Interviewer: The target is the bacterial UPF0225 protein D7I43_26390, with this sequence: MGTVAKRGRRSSAPGDRAAPCPCGSGGPYARCCGPLHRGEVDAATAEALMRSRFSAFAVGDAGYLLRSWHERTRPARITLDPDRRWTRLEILATDRGGLLDTVGAVEFRAHYRAAGRPGTLTERSRFVRADGRWVYLDAEPG

The starting minibinder is: MNKNLEKLKKEYGDRFSYESRPSYLAIRIRVKNKKGKEVDYRFARAGQDILSEKDLKEIIKEVKELQ

A model of the two together, with the target as the first chain:
């Protein structure tokens, strides 16, 4: 497998070393959320999982969203909105979700552009550790 | 409201429900699977948008495949 050709070839493939990670934690996607999306590592905290899920929305990785969703709440399918371009994530607050916790919550503000106009949403997402790894449980009603 | 959510309500009646969340719309349809067990079909659409025509067709197809 040595020199696997660079494949990305559509819009800035998620594995592109130069692309900044959409989650905003710093560094390029390939060294930030990419490994999580490829299943090479698990998120260490609820916040890391939240950031990885935001990145998955941004790069269009519906499979990662489903794989990181708690089995009991997981939809059979999630349709992503191609007309909404996610631009920035702000973590507003966290409640537990640390390295030794088994439950957590993350409140965030997500920024997007749709139809050429900026928008935001705020959500408090709940997370649990299932089988040793963090997974998304659900969102609180708005 | 979204006409496609209304179509699902007409098709499935009280087996259909939906929940709006800031980052997604989730729907649930209670069905009997091929083994006769009650299960929930679940579907999500990201964003605050309403169900598209394509979403509606996929949901109906997937529910039929469970039954």
């Amino acid at each position: 497998m040595g020199t696997v050709a660079k494949r990305g070839r559509r819009s800035s493939a998620p594995g592109d070393r130069a692309a900044p990670c959409p989650c905003g934690s710093g560094g390029p996607y390939a060294r930030c959320c990419g490994p999580l999306h490829r299943g090479e590592v698990d998120a260490a905290t609820a916040e890391a999982l939240m950031r990885s899920r935001f990145s998955a929305f941004a790069v269009g990785d519906a499979g990662y969203l489903l794989r990181s969703w708690h089995e009991r709440t997981r939809p059979a399918r999630i349709t992503l909105d191609p007309d909404r371009r996610w631009t920035r994530l702000e973590i507003l607050a966290t409640d537990r979700g640390g390295l030794l916790d088994t439950v957590g919550a993350v409140e965030f503000r997500a920024h997007y552009r749709a139809a050429g106009r900026p928008g935001t949403l705020t959500e408090r997402s709940r997370f649990v550790r299932a089988d040793g790894r963090w997974v998304y449980l659900d969102a609180e009603p708005g | 409201m979204n006409k496609n959510l209304e179509k699902l309500k007409k098709e499935y009646g009280d087996r259909f429900s939906y929940e709006s969340r800031p980052s997604y719309l989730a729907i649930r349809i209670r069905v009997k699977n091929k083994k006769g067990k009650e299960v929930d079909y679940r579907f999500a659409r990201a964003g605050q948008d309403i169900l598209s025509e394509k979403d509606l067709k996929e949901i109906i197809k997937e529910v039929k495949e469970l039954q």

Designer: Every structure and outcome here is a computed prediction, with no lab measurement behind it.

Interviewer: The first candidate is E58Y. Binder E58, on a helix, forms a salt bridge with target R77. What happens?

Designer: Predicted binding is stronger, and this becomes the incumbent, the design that later mutations build on. Y58 rests against R77, while binder E62 also loses its salt bridge to that arginine. An aromatic ring may suit the arginine's long side chain and flat tip better than an exposed charge pair does.

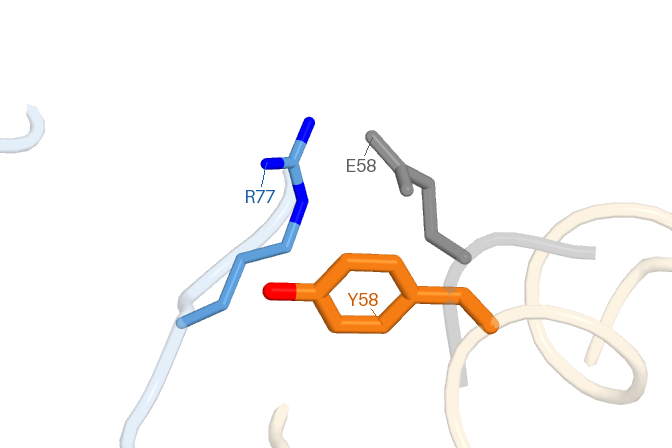
E58Y beside target R77, with the old side chain gray, the new one orange and the target blue. These views use one predicted model apiece and draw its polar contacts as dashes; the text counts only contacts that most of the models share.

Interviewer: What about P22A+A46E? Binder loop residue P22 touches target L121, T122 and E123. Binder strand residue A46 touches target F57, I78 and L80 and pairs its backbone with T79.

Designer: Computed binding goes up, and both are kept. A22 drops T122 but makes a backbone hydrogen bond to E123. E46 leaves I78, reaches target R84, and hydrogen-bonds to target W86 and the D81 backbone. Those bonds may explain the gain, though the mutations aren't separated.

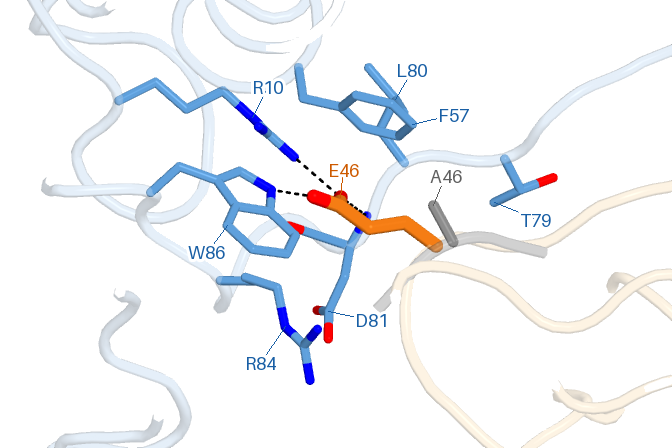
A46E with target F57, T79, L80, D81, R84 and W86.

Interviewer: E46M replaces that glutamate, with its bonds to target D81 and W86. How does it fare?

Designer: It is a large predicted loss, so the incumbent stays. The binder can't be placed reliably, which leaves no contacts to interpret. Methionine presumably can't stand in for the carboxylate as a hydrogen-bond acceptor.

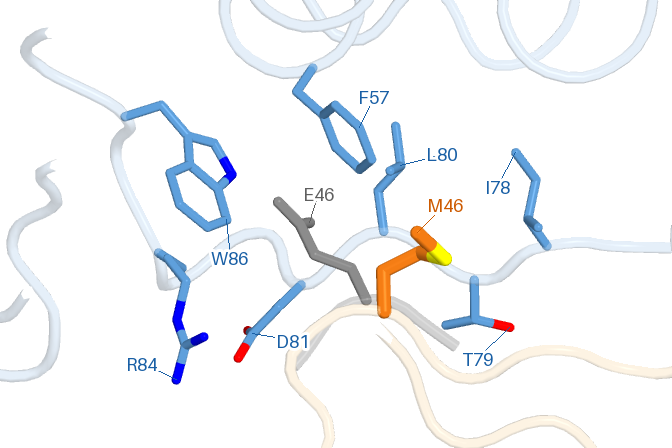
E46M with target F57, L80, D81, R84 and W86.

Interviewer: A26L changes a binder strand residue that has no consistent contact with the target. What is the effect?

Designer: The calculation favors it, and L26 joins the incumbent. The leucine only grazes target P75, and binder R42 loses a hydrogen bond to the target R72 backbone. These contacts don't readily explain the gain.

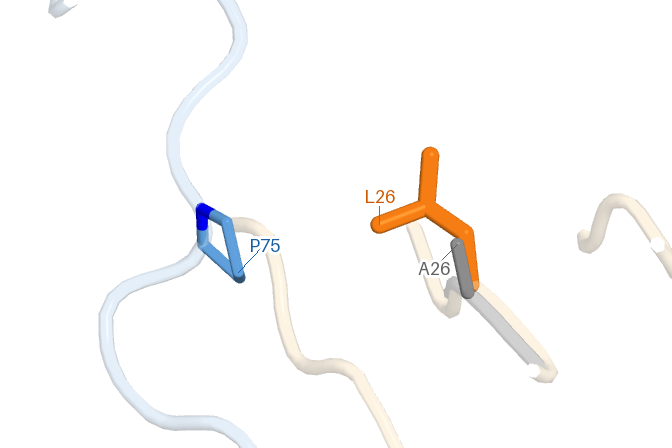
A26L beside target P75.

Interviewer: And Y24F? Binder Y24, on the same strand, lies against target W69 and Y136 and hydrogen-bonds to Y136.

Designer: Predicted binding is weaker, so tyrosine stays. F24 touches both aromatics but lacks the hydrogen bond. Binder R21 and S23 also lose their bonds to target A139 and E123, respectively. The hydroxyl may help hold this whole stretch in position.

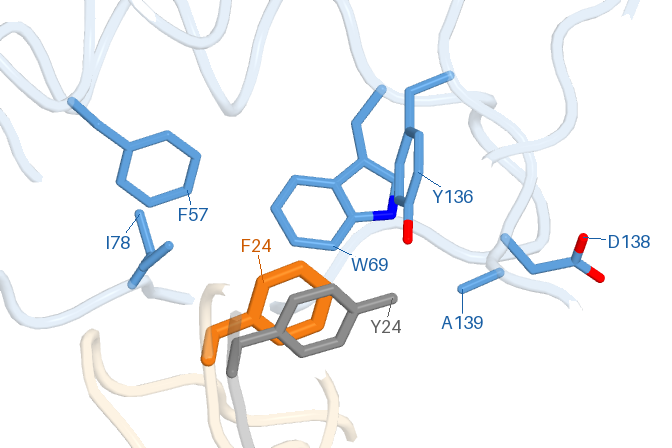
Y24F with target W69, Y136 and A139.

Interviewer: E46R reverses the charge of the binder glutamate, which sits against target F57, L80, R84 and W86. What follows?

Designer: Computed binding goes down sharply, and the candidate is dropped. No dependable arrangement of the complex emerges. Arginine's side chain can't accept the hydrogen bonds that glutamate does, and it may repel R84.

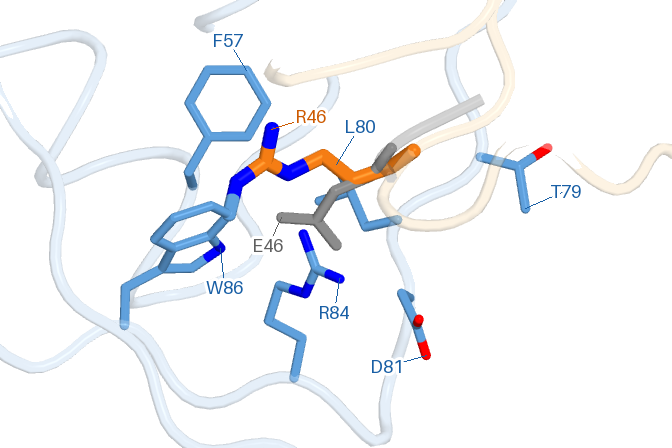
E46R with target F57, L80, D81, R84 and W86.

Interviewer: E46M comes up again, now with binder L26 present. What does replacing the partner of target D81 and W86 do here?

Designer: It is predicted to be harmful, so E46 remains. M46 keeps the backbone pairing with target T79 and touches F57, W69, I78 and L80, but the D81 and W86 bonds are gone. Binder Y24 switches its hydrogen bond from target Y136 to A139, binder A22 loses its bond to target E123, and binder G47 gains one to target R84. Nonpolar contact apparently doesn't repay the lost polar anchoring.

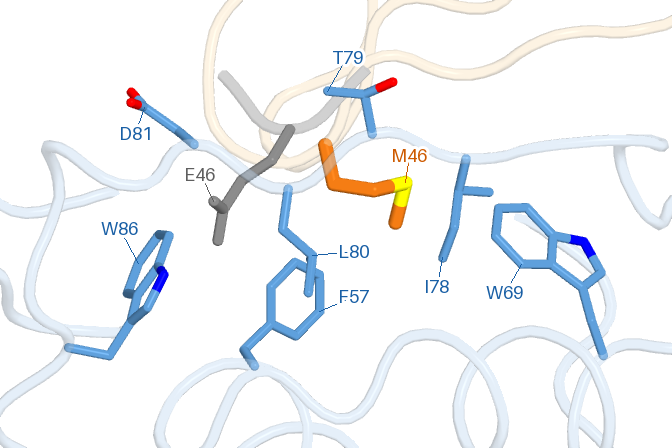
E46M with target F57, W69, I78, L80, D81 and W86.

Interviewer: Consider A44Y+E46Y+G47F. Binder A44 touches target P75 and I78 and pairs its backbone with R77 and T79. Binder E46 bonds to target D81 and W86, and G47, in the following loop, brushes target R84.

Designer: The calculation strongly disfavors it, and the incumbent holds. The binder's position becomes uncertain. Three bulky rings may crowd the strand pairing, but losing E46 could be enough by itself.

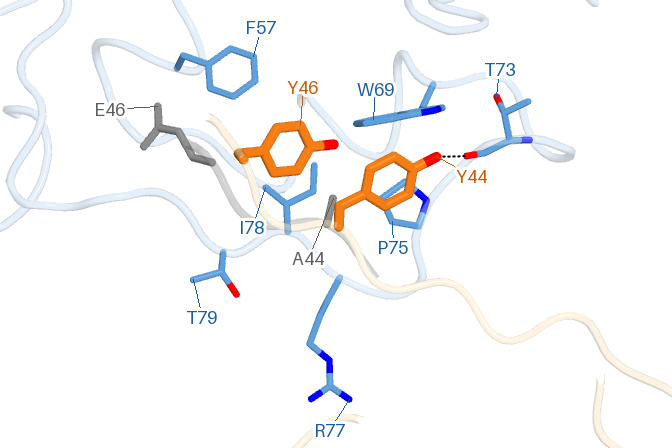
E46Y and A44Y with target F57, P75, R77, I78 and T79.

Interviewer: What about E46L, which puts a branched nonpolar side chain where the glutamate meets target F57, L80 and W86?

Designer: Predicted binding is much weaker, and leucine isn't kept. L46 touches target F57, W69, I78 and L80 without bonding to D81 or W86. Nearby hydrogen bonds rearrange as they do with methionine, and binder A44 loses contact with target I78. Despite its hydrophobic neighbors, this position seems to need a good hydrogen-bond acceptor.

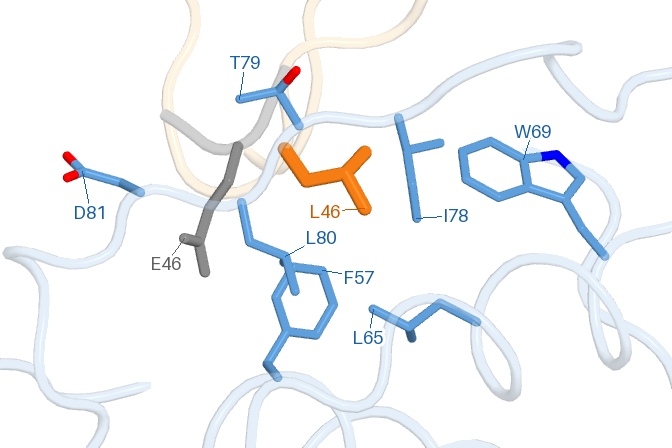
E46L with target F57, W69, I78 and L80.

Interviewer: Next is R42K+Q48H. Binder strand residue R42 runs along target T73, R74 and P75 and pairs its backbone with A76. Binder Q48, in a loop, has no lasting contact.

Designer: The pair is predicted to be harmless, with about the same result, so the incumbent is unchanged. K42 keeps the backbone pairing, leaves R74 and hydrogen-bonds to the target R72 backbone. H48 just skims target R84 and Y112. Lysine probably does much the same job as arginine.

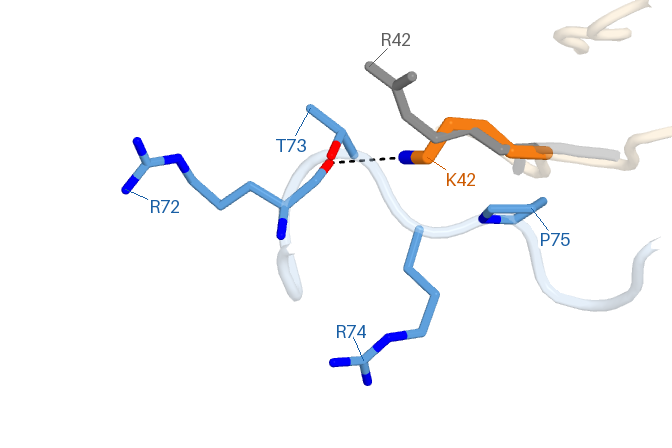
R42K with target R72, T73, R74 and P75.

Interviewer: How does R21I+S23K do? Binder strand residue R21 touches target A139 and bonds to its backbone, while binder loop residue S23 hydrogen-bonds to target E123.

Designer: It gives a large predicted loss and is set aside. I21 touches target A139, E140 and P141 without the hydrogen bond. K23 forms a salt bridge with E123 and reaches target F57 and W86. Binder Y24 trades its bond with target Y136 for one with R53, and binder A22 loses its bond to E123. The segment seems to shift unfavorably, though neither mutation can be singled out.

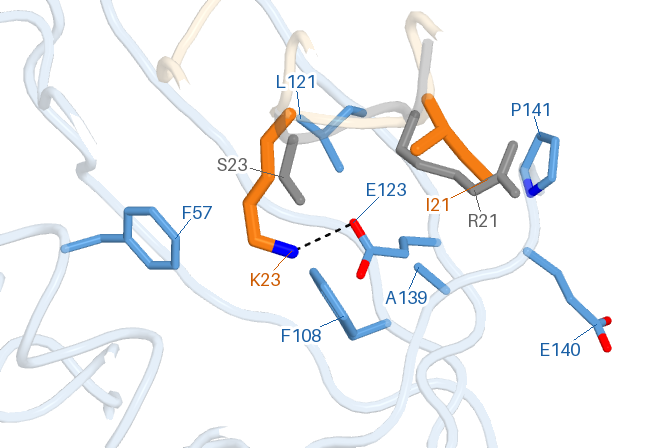
S23K and R21I with target F57, E123, A139, E140 and P141.

Interviewer: And L26A+Y58F? Binder L26 lightly meets target P75, and binder Y58 leans on target R77.

Designer: Computed binding goes down, so neither is adopted. F58 still lies against R77, A26 has no stable contact, and binder R42 regains its bond to target R72. Undoing the favorable A26L could account for the loss, so the value of the Y58 hydroxyl remains open.

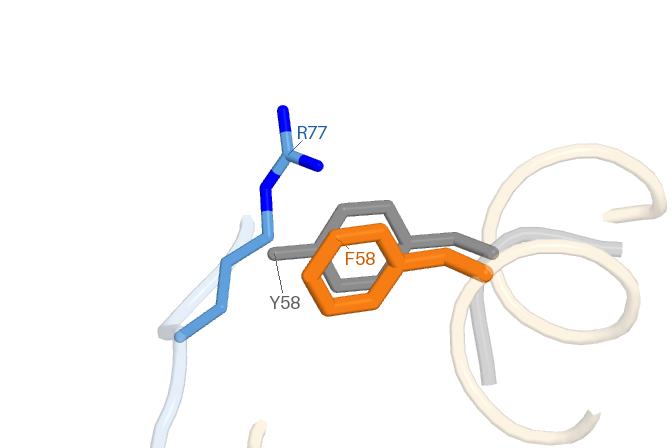
Y58F beside target R77.

Interviewer: In S23V+F43E, the binder serine hydrogen-bonds to target E123, and the phenylalanine, on the pairing strand, sits against target R77. What is the outcome?

Designer: The calculation disfavors it, and the incumbent stands. V23 keeps the backbone bond to E123, loses the side-chain bond, and touches target F57, W86 and F108. Binder E43 and D55 form salt bridges with R77, as binder E46 does with target R10. The added charge pairs may be worth less than the lost hydroxyl or ring.

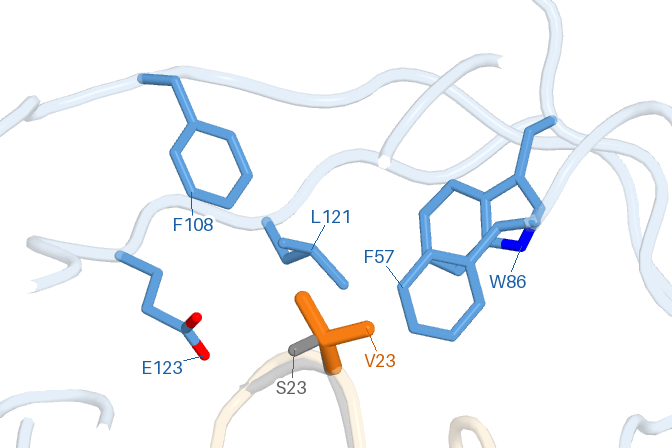
S23V with target F57, W86, F108, L121 and E123.

Interviewer: What about A22P+R42K+E62Q? Binder A22 touches target L121 and E123, with a backbone bond to the latter. Binder R42 lies along target T73 to A76, and binder E62, on the helix, now has no regular partner.

Designer: This is a predicted gain, and all three enter the incumbent. The restored P22 gives up the backbone bond but adds contact with target T122 and G142. K42 bonds to the target R72 backbone while keeping P75 and A76, and Q62 has no consistent contact. Binder R45 and E46 stop touching target T79 and R84, respectively. Proline's broader contact and rigidity may help, but its share can't be isolated.

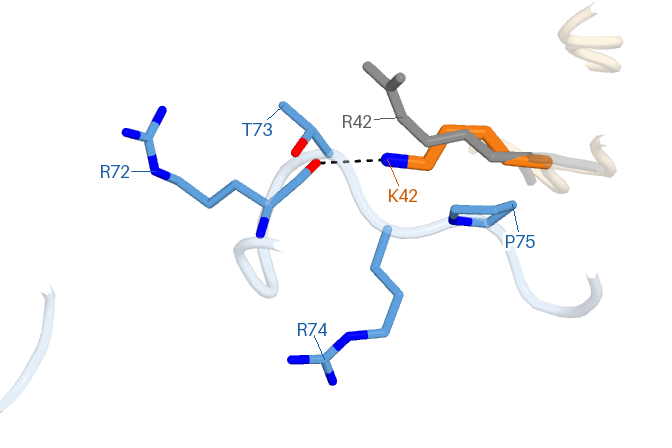
R42K with target R72, T73, R74 and P75.

Interviewer: Take Y24W+F43M. Binder Y24 contacts target W69 and bonds to Y136, while binder F43 rests on target R77.

Designer: Predicted binding is weaker, so neither is kept. W24 leaves Y136 and settles among target F57, W69, I78 and L80, while M43 still touches R77. Binder L26 and A44 gain contact with W69, and A44 loses I78. Losing the Y136 bond is a plausible cause, as with Y24F, though F43M may contribute.

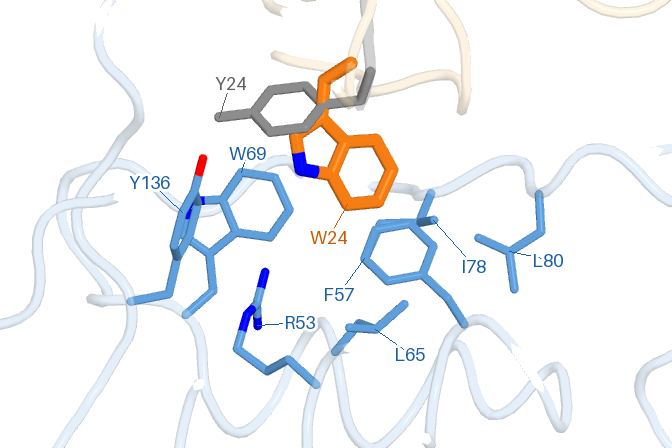
Y24W with target F57, W69, I78, L80 and Y136.

Interviewer: And R21L+L26F? Binder R21 touches target A139 and P141 and bonds to the A139 backbone. Binder L26 grazes target P75.

Designer: Computed binding is about level, and the incumbent stays. L21 keeps only nonpolar contact with A139, F26 rests on target W69 and P75, and binder R45 regains target T79. A gain at one position may offset a loss at the other, or both may be tolerant.

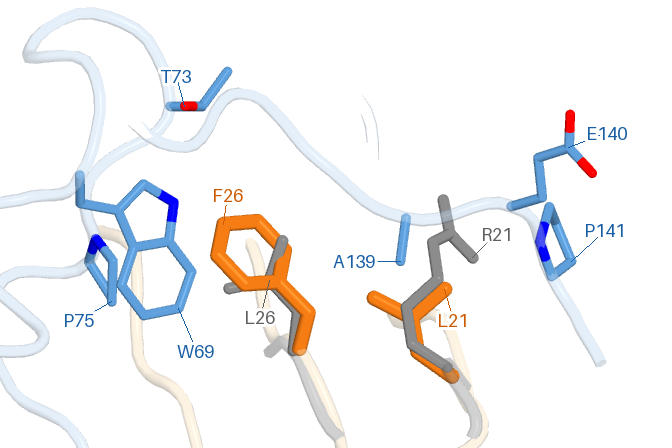
R21L and L26F with target W69, P75, A139 and P141.

Interviewer: Which design is best overall?

Designer: It carries A26L+R42K+A46E+E58Y+E62Q, with position 22 back to proline. Its predicted binding is far stronger than the starting design's, and its interface is modelled with confidence. The sequence is: MNKNLEKLKKEYGDRFSYESRPSYLLIRIRVKNKKGKEVDYKFAREGQDILSEKDLKYIIKQVKELQ

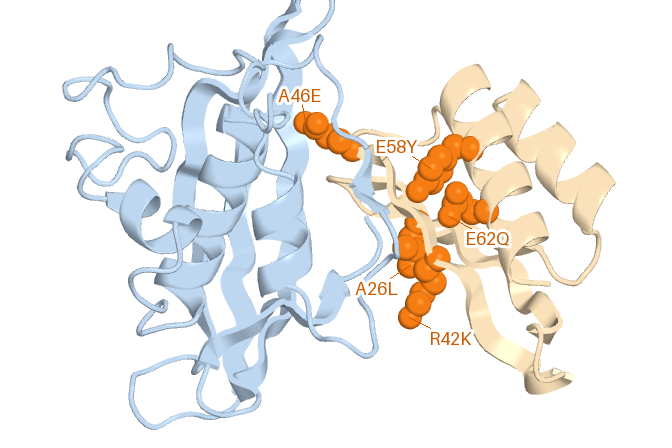
The final complex, with the target pale blue, the binder pale orange and the side chains that differ from the start as orange spheres.

Interviewer: So what does this target want from a binder?

Designer: The predictions favor a strand whose positions 42, 44 and 46 pair with the target backbone at A76, R77 and T79. Glutamate at 46, bonding to target D81 and W86, is the clearest side-chain preference. Position 42 appears to accept lysine or arginine, and a small residue at 44 looks prudent, though that is never tested alone.

They also favor tyrosine at binder position 24 for its bond to target Y136, leucine over alanine at 26, and tyrosine over glutamate at 58, against target R77. Support for binder P22 and S23 beside target E123, and for binder F43 beside R77, is less certain because it comes from combined mutations.

The predictions argue against nonpolar or positive side chains at 46, removing the hydroxyl at 24, and loading the pairing strand with bulky rings. Extra salt bridges or hydrophobic contacts are a poor guide to predicted binding when they displace the hydrogen bonds of binder Y24 and E46.